# Substitutions in an antibody Fv directed at a Burkholderiaceae transcriptional regulator

The target is a transcriptional regulator from Burkholderiaceae, or possibly one domain of it.

Target sequence: MRSDSTRFRIDPTPRRADGEYMAHARISANRADGSEYDVHMSGDLAGFELREDAIDYAKGWAQQWLHARFG

Starting Fv: VH: EVQLVQSGAEVKKPGASVKVSCKASGYTFTEYQIHWVRQAPGQGLEWIGYIRPKRGRATYARKFQGRVTMTADTSTSTVYMELSSLRSEDTAVYYCARQGYSSRYPLDYWGQGTLVTVSS VL: DVQVTQSPSSLSASVGDRVTITCRSSQSLSFSYSKNALSWYLHKPGKAPQLLIYEASNRASGVPDRFSGSGSGTDFTLTISSLQPEDFATYYCQQSLLFPLTFGQGTKVEIK

Predicted complex (target, then binder):
Amino acid sequence: MRSDSTRFRIDPTPRRADGEYMAHARISANRADGSEYDVHMSGDLAGFELREDAIDYAKGWAQQWLHARFG
Amino acid sequence: EVQLVQSGAEVKKPGASVKVSCKASGYTFTEYQIHWVRQAPGQGLEWIGYIRPKRGRATYARKFQGRVTMTADTSTSTVYMELSSLRSEDTAVYYCARQGYSSRYPLDYWGQGTLVTVSS
Amino acid sequence: DVQVTQSPSSLSASVGDRVTITCRSSQSLSFSYSKNALSWYLHKPGKAPQLLIYEASNRASGVPDRFSGSGSGTDFTLTISSLQPEDFATYYCQQSLLFPLTFGQGTKVEIK
């Protein structure tokens, strides 16, 4: 499915939890007037020793979530 | 040289538990995640879960949730996988494998495998 | 869950043959521009599995250059350009985009 002009933003910032990095994704978009709103917040996805691994997991998760909904 | 050395073969009866060890050497143990994968006779590879050794925290595949426990002992650089309530279909070779430095989970070094046989 | 399916399930080949194995994912494995979360392994009975290819196309350390990986998105290929006696084994693809990690059913490469 071809997406319309909506541009989604993925924030893959991990949640720090007890010496681990918890993968977490916040997906946002802008309204026509330019204001930002949250489309979806994943909650905790999976724990990782390395911050980069948590970020990469969250990015992949969010891309799959968006594809499943908007194509 | 990275090495993962596993405990020896086990024969168990249904309903028992098995605990397989995996001793790591040649790298900084607490910086890499360890995964467990099994292969039943005539079957492909099946992911069981992984452990993050620094704090000893694990994530399990849904199929094994409630029957598997993974632990780590940082003083001996050893991870353990315990599988309980064994059934004949749990007969398999069990592998530990290190997640490589690169993200996205290439399993770059594997233990030699531990055969667990469950028979009445 | 993300499923990966290999083709063929088995094949017979001679030393020196070019061998191609395909892996198809139920979902795109793209996770960062041109990166794909797919690995290939070689497995012989009684031995540990050996990583051959990661991120679809990168050879692991010590893997001969006759092994190559290609593809993106949902369709991936492992190619052995000139099969050697030590290459008769079962090959697995594995996705690492999302948990649970999943493996293809395997492709057994047998001597003709």
């Amino acid at each position: 499915m071809r997406s319309d002009s909506t541009r989604f933003r993925i924030d893959p910032t991990p949640r720090r939890a007890d010496g681990e990095y918890m993968a977490h994704a916040r997906i946002s978009a802008n309204r026509a007037d330019g204001s930002e709103y949250d489309v979806h917040m994943s909650g905790d996805l999976a724990g990782f020793e390395l911050r980069e691994d948590a970020i990469d997991y969250a990015k992949g998760w969010a891309q799959q979530w968006l594809h499943a909904r908007f194509g | 040289e990275v090495q993962l050395v596993q405990s020896g073969a086990e024969v168990k009866k249904p309903g028992a538990s098995v605990k397989v060890s995996c001793k790591a050497s040649g790298y900084t143990f607490t910086e890499y995640q360890i995964h467990w994968v099994r292969q039943a006779p005539g079957q492909g590879l099946e992911w069981i879960g992984y452990i993050r050794p620094k704090r000893g925290r694990a994530t399990y595949a849904r199929k094994f949730q409630g029957r598997v426990t993974m632990t780590a002992d940082t003083s001996t650089s050893t991870v353990y996988m315990e599988l309980s309530s064994l059934r004949s279909e749990d007969t398999a070779v069990y592998y530990c494998a290190r997640q490589g430095y690169s993200s996205r989970y290439p399993l770059d070094y594997w233990g030699q495998g531990t055969l667990v046989t469950v028979s009445s | 869950d993300v499923q990966v399916t290999q083709s063929p399930s088995s094949l017979s080949a001679s030393v020196g043959d070019r061998v191609t194995i395909t892996c198809r994912s139920s979902q795109s494995l793209s996770f960062s521009y041109s990166k794909n979360a797919l690995s290939w392994y070689l497995h012989k009975p009684g031995k540990a599995p050996q990583l051959l290819i990661y991120e679809a196309s990168n050879r692991a350390s010590g893997v001969p250059d006759r092994f190559s990986g290609s593809g993106s998105g949902t369709d991936f290929t492992l190619t052995i350009s000139s099969l050697q006696p030590e290459d008769f084994a079962t090959y697995y693809c594995q996705q690492s985009l999302l948990f649970p990690l999943t493996f293809g059913q395997g492709t057994k490469v047998e001597i003709k």

The site on the target comprises a helical face from Glu52 to Gln64 and two stretches of strand and loop, Ala17 to Glu20 and Ala46 to Leu50. It mixes acidic side chains with the aromatic rings of Phe48, Tyr57 and Trp61.

Binder residues are labelled VH or VL and numbered sequentially along each chain. All structures and binding effects described here are computed, not measured. Each mutant is made from and compared with the current lead, initially the starting Fv.

## 1. VH position 52

With asparagine in place of VH Arg52, predicted binding is impaired. The arginine forms a salt bridge with target Glu20 and lies against Gly47, Phe48 and Glu49. The mutant cannot be placed reliably on the target, probably because a short, neutral amide supplies neither the reach nor the charge.

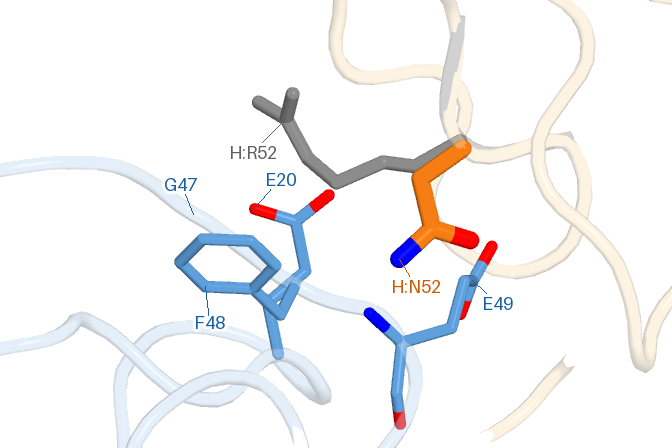
Asparagine (orange) in place of VH Arg52 (gray), overlaid on the earlier pose, with target Glu20, Gly47, Phe48 and Glu49 (blue). Dashes in these pictures mark polar contacts in a single prediction; the text counts only contacts that most of the models share.

## 2. VH positions 57 and 105

With asparagine in place of VH Arg57 and alanine in place of VH Tyr105, predicted affinity falls sharply. The arginine pairs with target Asp18 and Glu20, and the tyrosine rests on target Phe48. No dependable binding mode emerges, which could reflect the lost charge, the lost ring or both.

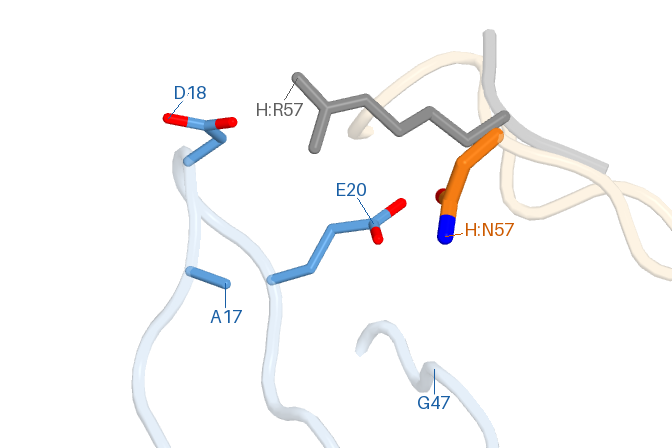
Asparagine in place of VH Arg57, overlaid on the earlier pose, near target Asp18 and Glu20.

## 3. VH position 105 and VL position 33

Arginine in place of VH Tyr105 and tryptophan in place of VL Tyr33 tighten the modelled grip. The arginine retains contact with target Phe48 and adds Tyr57. Neither ring at VL position 33 touches the target consistently, but the neighbouring VL Ser32 backbone gains a hydrogen bond to target Gln63. The two contributions cannot be separated here, and both substitutions pass into the current lead.

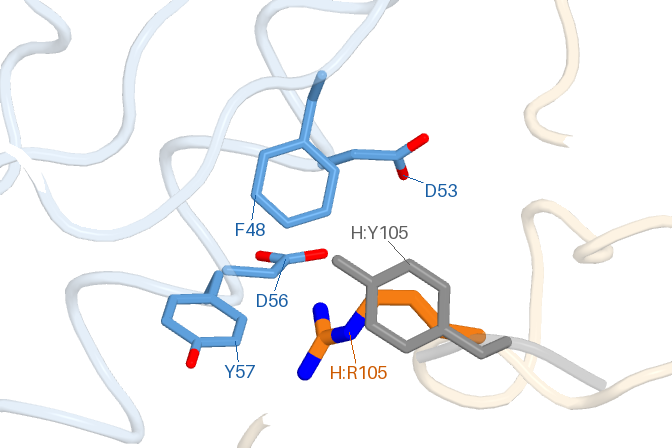
Arginine in place of VH Tyr105, with target Phe48, Asp53, Asp56 and Tyr57.

## 4. VH position 105

With serine in place of VH Arg105, predicted binding is essentially unchanged. This position's contacts with target Phe48 and Tyr57 disappear and the Fv shifts, gaining hydrogen bonds from VH Arg55 to the target Gly19 backbone and from VH Ser102 to target Asp53. The arginine thus appears dispensable, although the current lead keeps it.

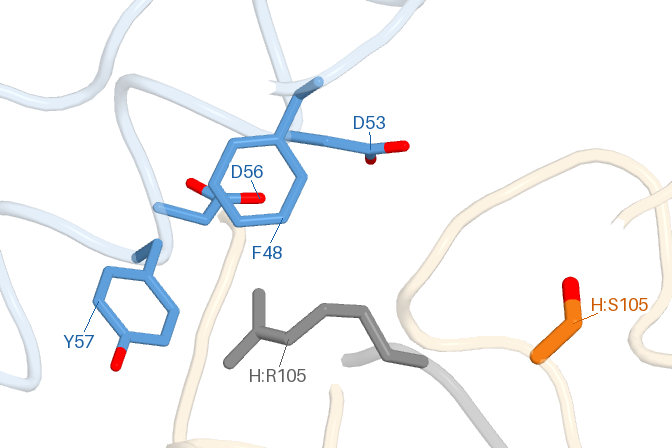
Serine in place of VH Arg105, with target Phe48, Asp53, Asp56 and Tyr57.

## 5. VH position 105 and VL position 97

With lysine in place of VH Arg105 and valine in place of VL Leu97, computed affinity stays about level. The lysine finds no steady partner, and the valine only grazes target Tyr57, whereas the leucine meets Gly60 and Gln64. New contacts in a shifted pose, including VH Tyr101 against target Glu49, may compensate. Neither substitution is retained.

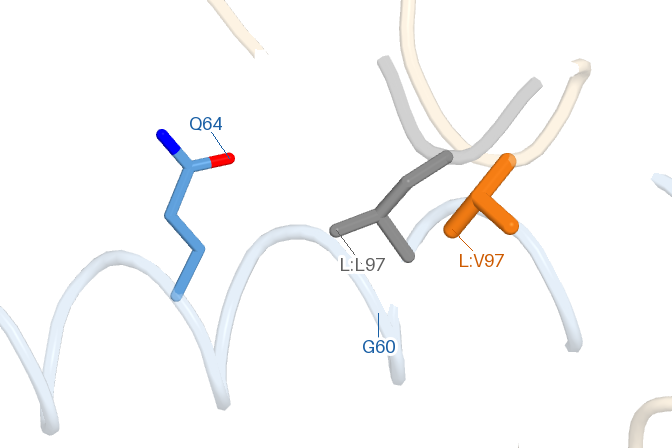
Valine in place of VL Leu97, with target Gly60 and Gln64.

## 6. VH positions 53 and 57

Glycine in place of VH Pro53 and serine in place of VH Arg57 greatly loosen the predicted grip. The proline's contact with target Glu49 and the arginine's salt bridges to Asp18 and Glu20 vanish, and the Fv moves. Both mutants lacking VH Arg57 fare badly, suggesting that its charge matters, though glycine may also make the loop too flexible.

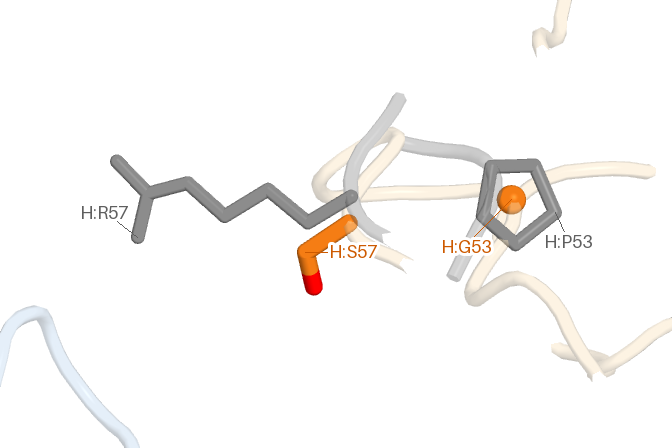
Glycine in place of VH Pro53 and serine in place of VH Arg57, with the earlier binder overlaid on the new pose.

## 7. VH positions 33 and 105

With isoleucine in place of VH Gln33 and tyrosine in place of VH Arg105, predicted binding is severely impaired. The glutamine touches target Phe48 and hydrogen-bonds to the Glu49 backbone, while the arginine meets Phe48 and Tyr57. The mutant has no reliable pose. Because the starting Fv accommodates this tyrosine, the likelier cause is isoleucine, whose side chain cannot form hydrogen bonds.

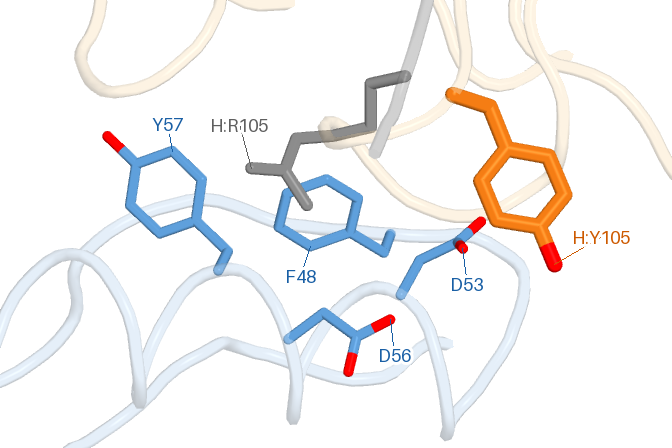
Tyrosine in place of VH Arg105, overlaid on the earlier pose, near target Phe48 and Tyr57.

## 8. VH positions 30 and 52

With histidine in place of VH Thr30 and tyrosine in place of VH Arg52, expected affinity falls steeply. The threonine only brushes target Glu49, whereas the arginine spans Glu20 and Gly47 to Glu49. The mutant's placement is uncertain. Loss of the arginine plausibly contributes, as in mutant 1, but the histidine may add harm.

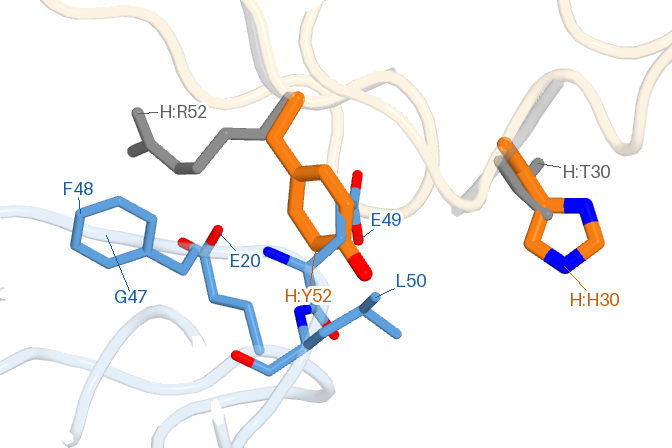
Histidine in place of VH Thr30 and tyrosine in place of VH Arg52, overlaid on the earlier pose, near target Glu20 and Gly47 to Leu50.

## 9. VH position 52

Lysine in place of VH Arg52 loosens the modelled grip. It keeps the salt bridge to target Glu20 and bonds to the Gly47 backbone, but lacks the arginine's packing. The Fv shifts, and VH Gln33 and VH Tyr50 lose their hydrogen bonds to the target backbone. Charge alone seems insufficient, so arginine's broad, flat guanidinium group probably matters too.

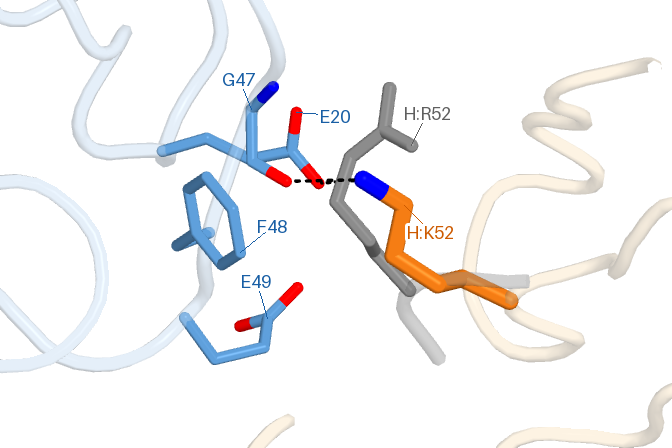
Lysine in place of VH Arg52, with target Glu20, Gly47, Phe48 and Glu49.

## 10. VH position 55 and VL position 99

With leucine in place of VH Arg55 and valine in place of VL Phe99, computed binding is strongly impaired. The arginine bonds to the target Asp18 backbone, and the phenylalanine sits among target Ala46, Phe48 and Tyr57. No trustworthy pose results. Leucine's side chain cannot make that bond and valine is probably too small for the patch, so either could be responsible.

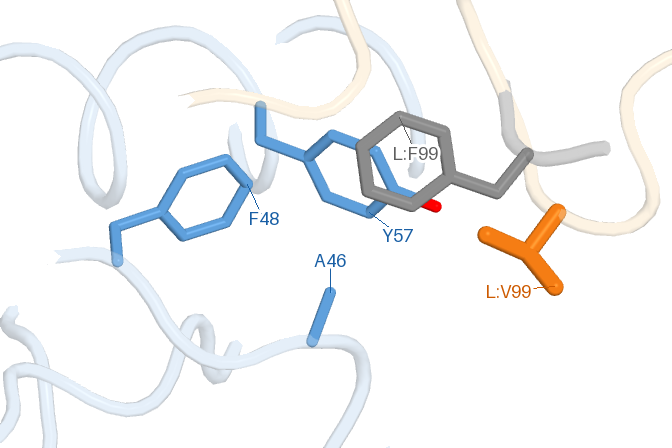
Valine in place of VL Phe99, with target Ala46, Phe48 and Tyr57.

## 11. VL position 37

With lysine in place of VL Ala37, predicted affinity rises. The alanine makes no lasting contact, whereas the long, positive lysine forms a salt bridge with target Asp56, the likely source of the gain. Elsewhere, the VH Ser103 backbone gains a bond to target Asp53, while VL Ser32 loses its bond to target Gln63. This mutant becomes the current lead.

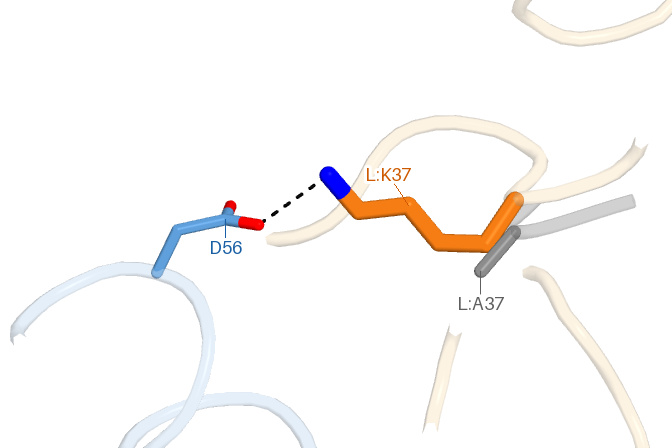
Lysine in place of VL Ala37, with target Asp56.

## 12. VL position 28

Phenylalanine in place of VL Ser28 leaves the predicted grip much as it is. Neither the serine in the current lead nor the new ring engages the target steadily, which may explain why the added bulk makes little difference. The serine stays.

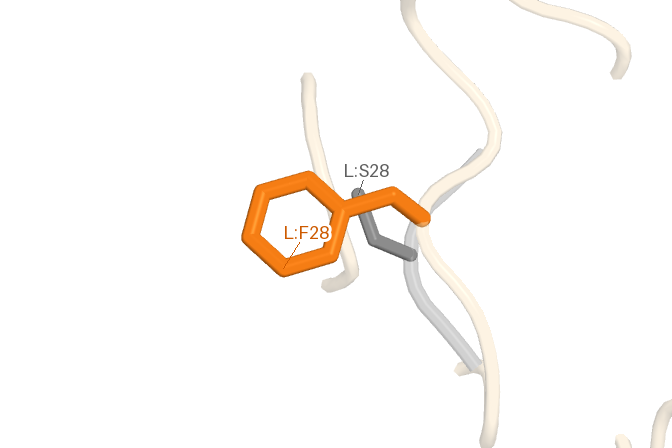
Phenylalanine in place of VL Ser28, with no target residue close enough to show.

## 13. VL positions 33 and 99

With methionine in place of VL Trp33 and isoleucine in place of VL Phe99, modelled binding is greatly impaired. In the current lead the tryptophan lies against target Lys59 and Gln63, contacts that methionine lacks. Isoleucine preserves the packing and backbone hydrogen bond with target Tyr57 but misses Ala46 and Phe48. Together with mutant 10, this suggests that the phenyl ring matters, although neither mutant isolates it.

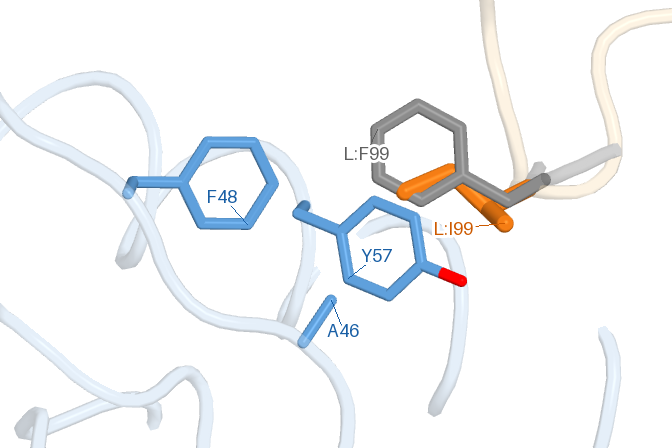
Isoleucine in place of VL Phe99, with target Ala46, Phe48 and Tyr57.

## 14. VL positions 31 and 35

With leucine in place of VL Phe31 and asparagine in place of VL Lys35, computed affinity rises. The phenylalanine touches target Gln63, whereas the leucine settles against Asp56 and Lys59. The asparagine hydrogen-bonds to target Asp56, where the lysine has no stable partner. VL Lys37 also packs against that aspartate, while VL Trp33 loses its contacts. Closer engagement of target Asp56 may explain the gain, and both substitutions enter the current lead.

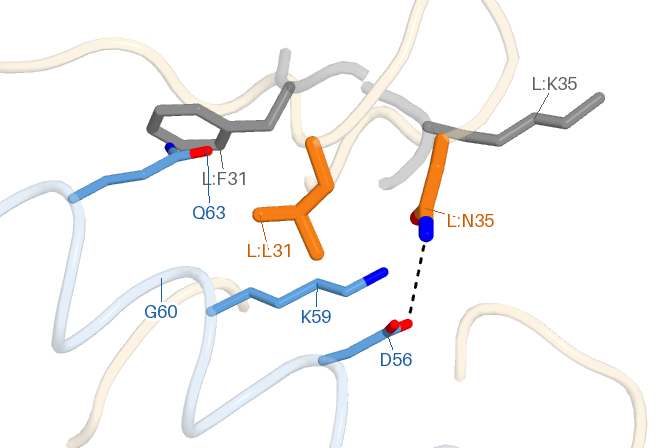
Leucine in place of VL Phe31 and asparagine in place of VL Lys35, with the earlier binder overlaid on the new pose, near target Asp56, Lys59 and Gln63.

## 15. VH position 50 and VL position 98

Phenylalanine in place of VH Tyr50 and aspartate in place of VL Leu98 drastically loosen the expected grip. The first removes the hydroxyl that bonds to the target Gly47 backbone. The second puts a charge where leucine nestles among target Tyr57, Gly60, Trp61 and Gln64. The mutant lacks a well-defined pose, and both changes are plausible causes.

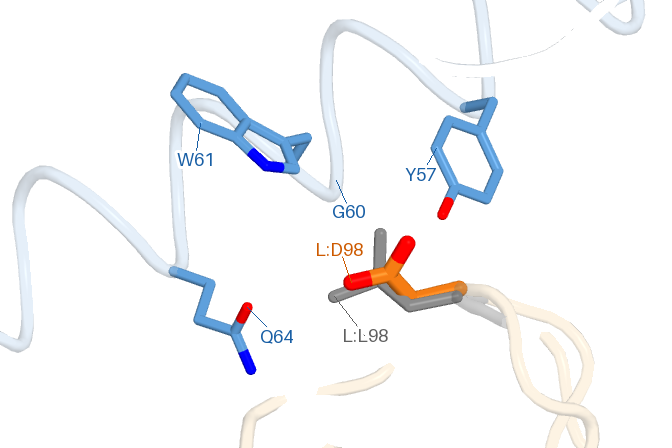
Aspartate in place of VL Leu98, overlaid on the earlier pose, near target Tyr57, Gly60, Trp61 and Gln64.

## 16. VL position 31

With threonine in place of VL Leu31, predicted binding is impaired. The threonine touches target Gln63 instead of Asp56 and Lys59, and VL Gln27 lets go of target Gln64, although the VL Ser28 backbone gains a bond there. Phenylalanine at this position also meets target Gln63, so leucine's shape may fit best beside Asp56 and Lys59. The leucine stays.

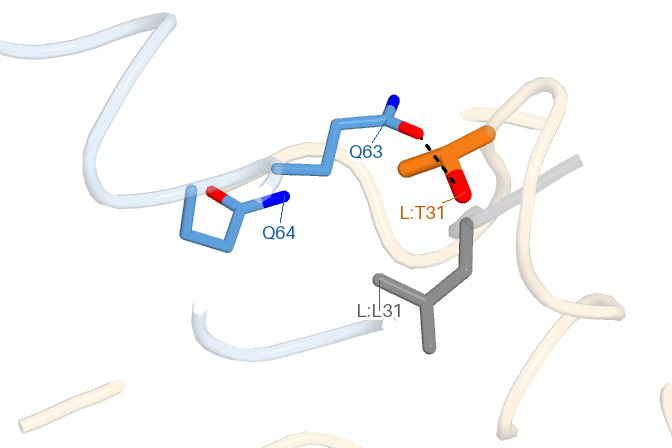
Threonine in place of VL Leu31, with target Gln63 and Gln64.

## The resulting design and what the predictions favor

The best design is mutant 14, which carries VH Arg105 and VL Leu31, Trp33, Asn35 and Lys37. It is predicted to bind far better than the starting Fv, and its interface is modelled with confidence.

Final Fv: VH: EVQLVQSGAEVKKPGASVKVSCKASGYTFTEYQIHWVRQAPGQGLEWIGYIRPKRGRATYARKFQGRVTMTADTSTSTVYMELSSLRSEDTAVYYCARQGYSSRRPLDYWGQGTLVTVSS VL: DVQVTQSPSSLSASVGDRVTITCRSSQSLSLSWSNNKLSWYLHKPGKAPQLLIYEASNRASGVPDRFSGSGSGTDFTLTISSLQPEDFATYYCQQSLLFPLTFGQGTKVEIK

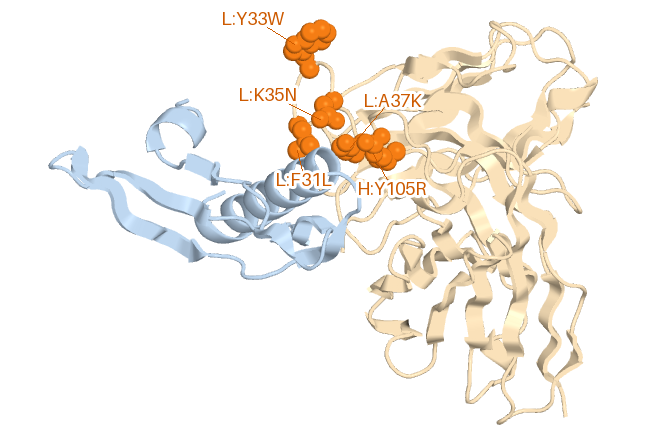
The final complex, with the target pale blue, the binder pale orange and side chains that differ from the start as orange spheres.

On the VH side, the predictions favor arginines facing target Asp18 and Glu20. The case is firmest for VH Arg52, which even lysine does not replace, while support for VH Arg57 comes from double mutants. Paired substitutions likewise suggest keeping VH Gln33, Tyr50 and Arg55, whose side chains hydrogen-bond to the target backbone.

On the VL side, they favor surrounding target Asp56 with the positive charge of VL Lys37 and the aliphatic side chain of VL Leu31, possibly helped by the amide of VL Asn35. The target's aromatic surface appears to need a ring at VL position 99 and a nonpolar side chain at VL position 98. VH position 105 and VL positions 28 and 97 are more tolerant.

The predictions argue against removing the arginines that face the acidic residues, losing the hydrogen bonds to the target backbone, shrinking VL Phe99 or placing a negative charge against target Tyr57 and Trp61.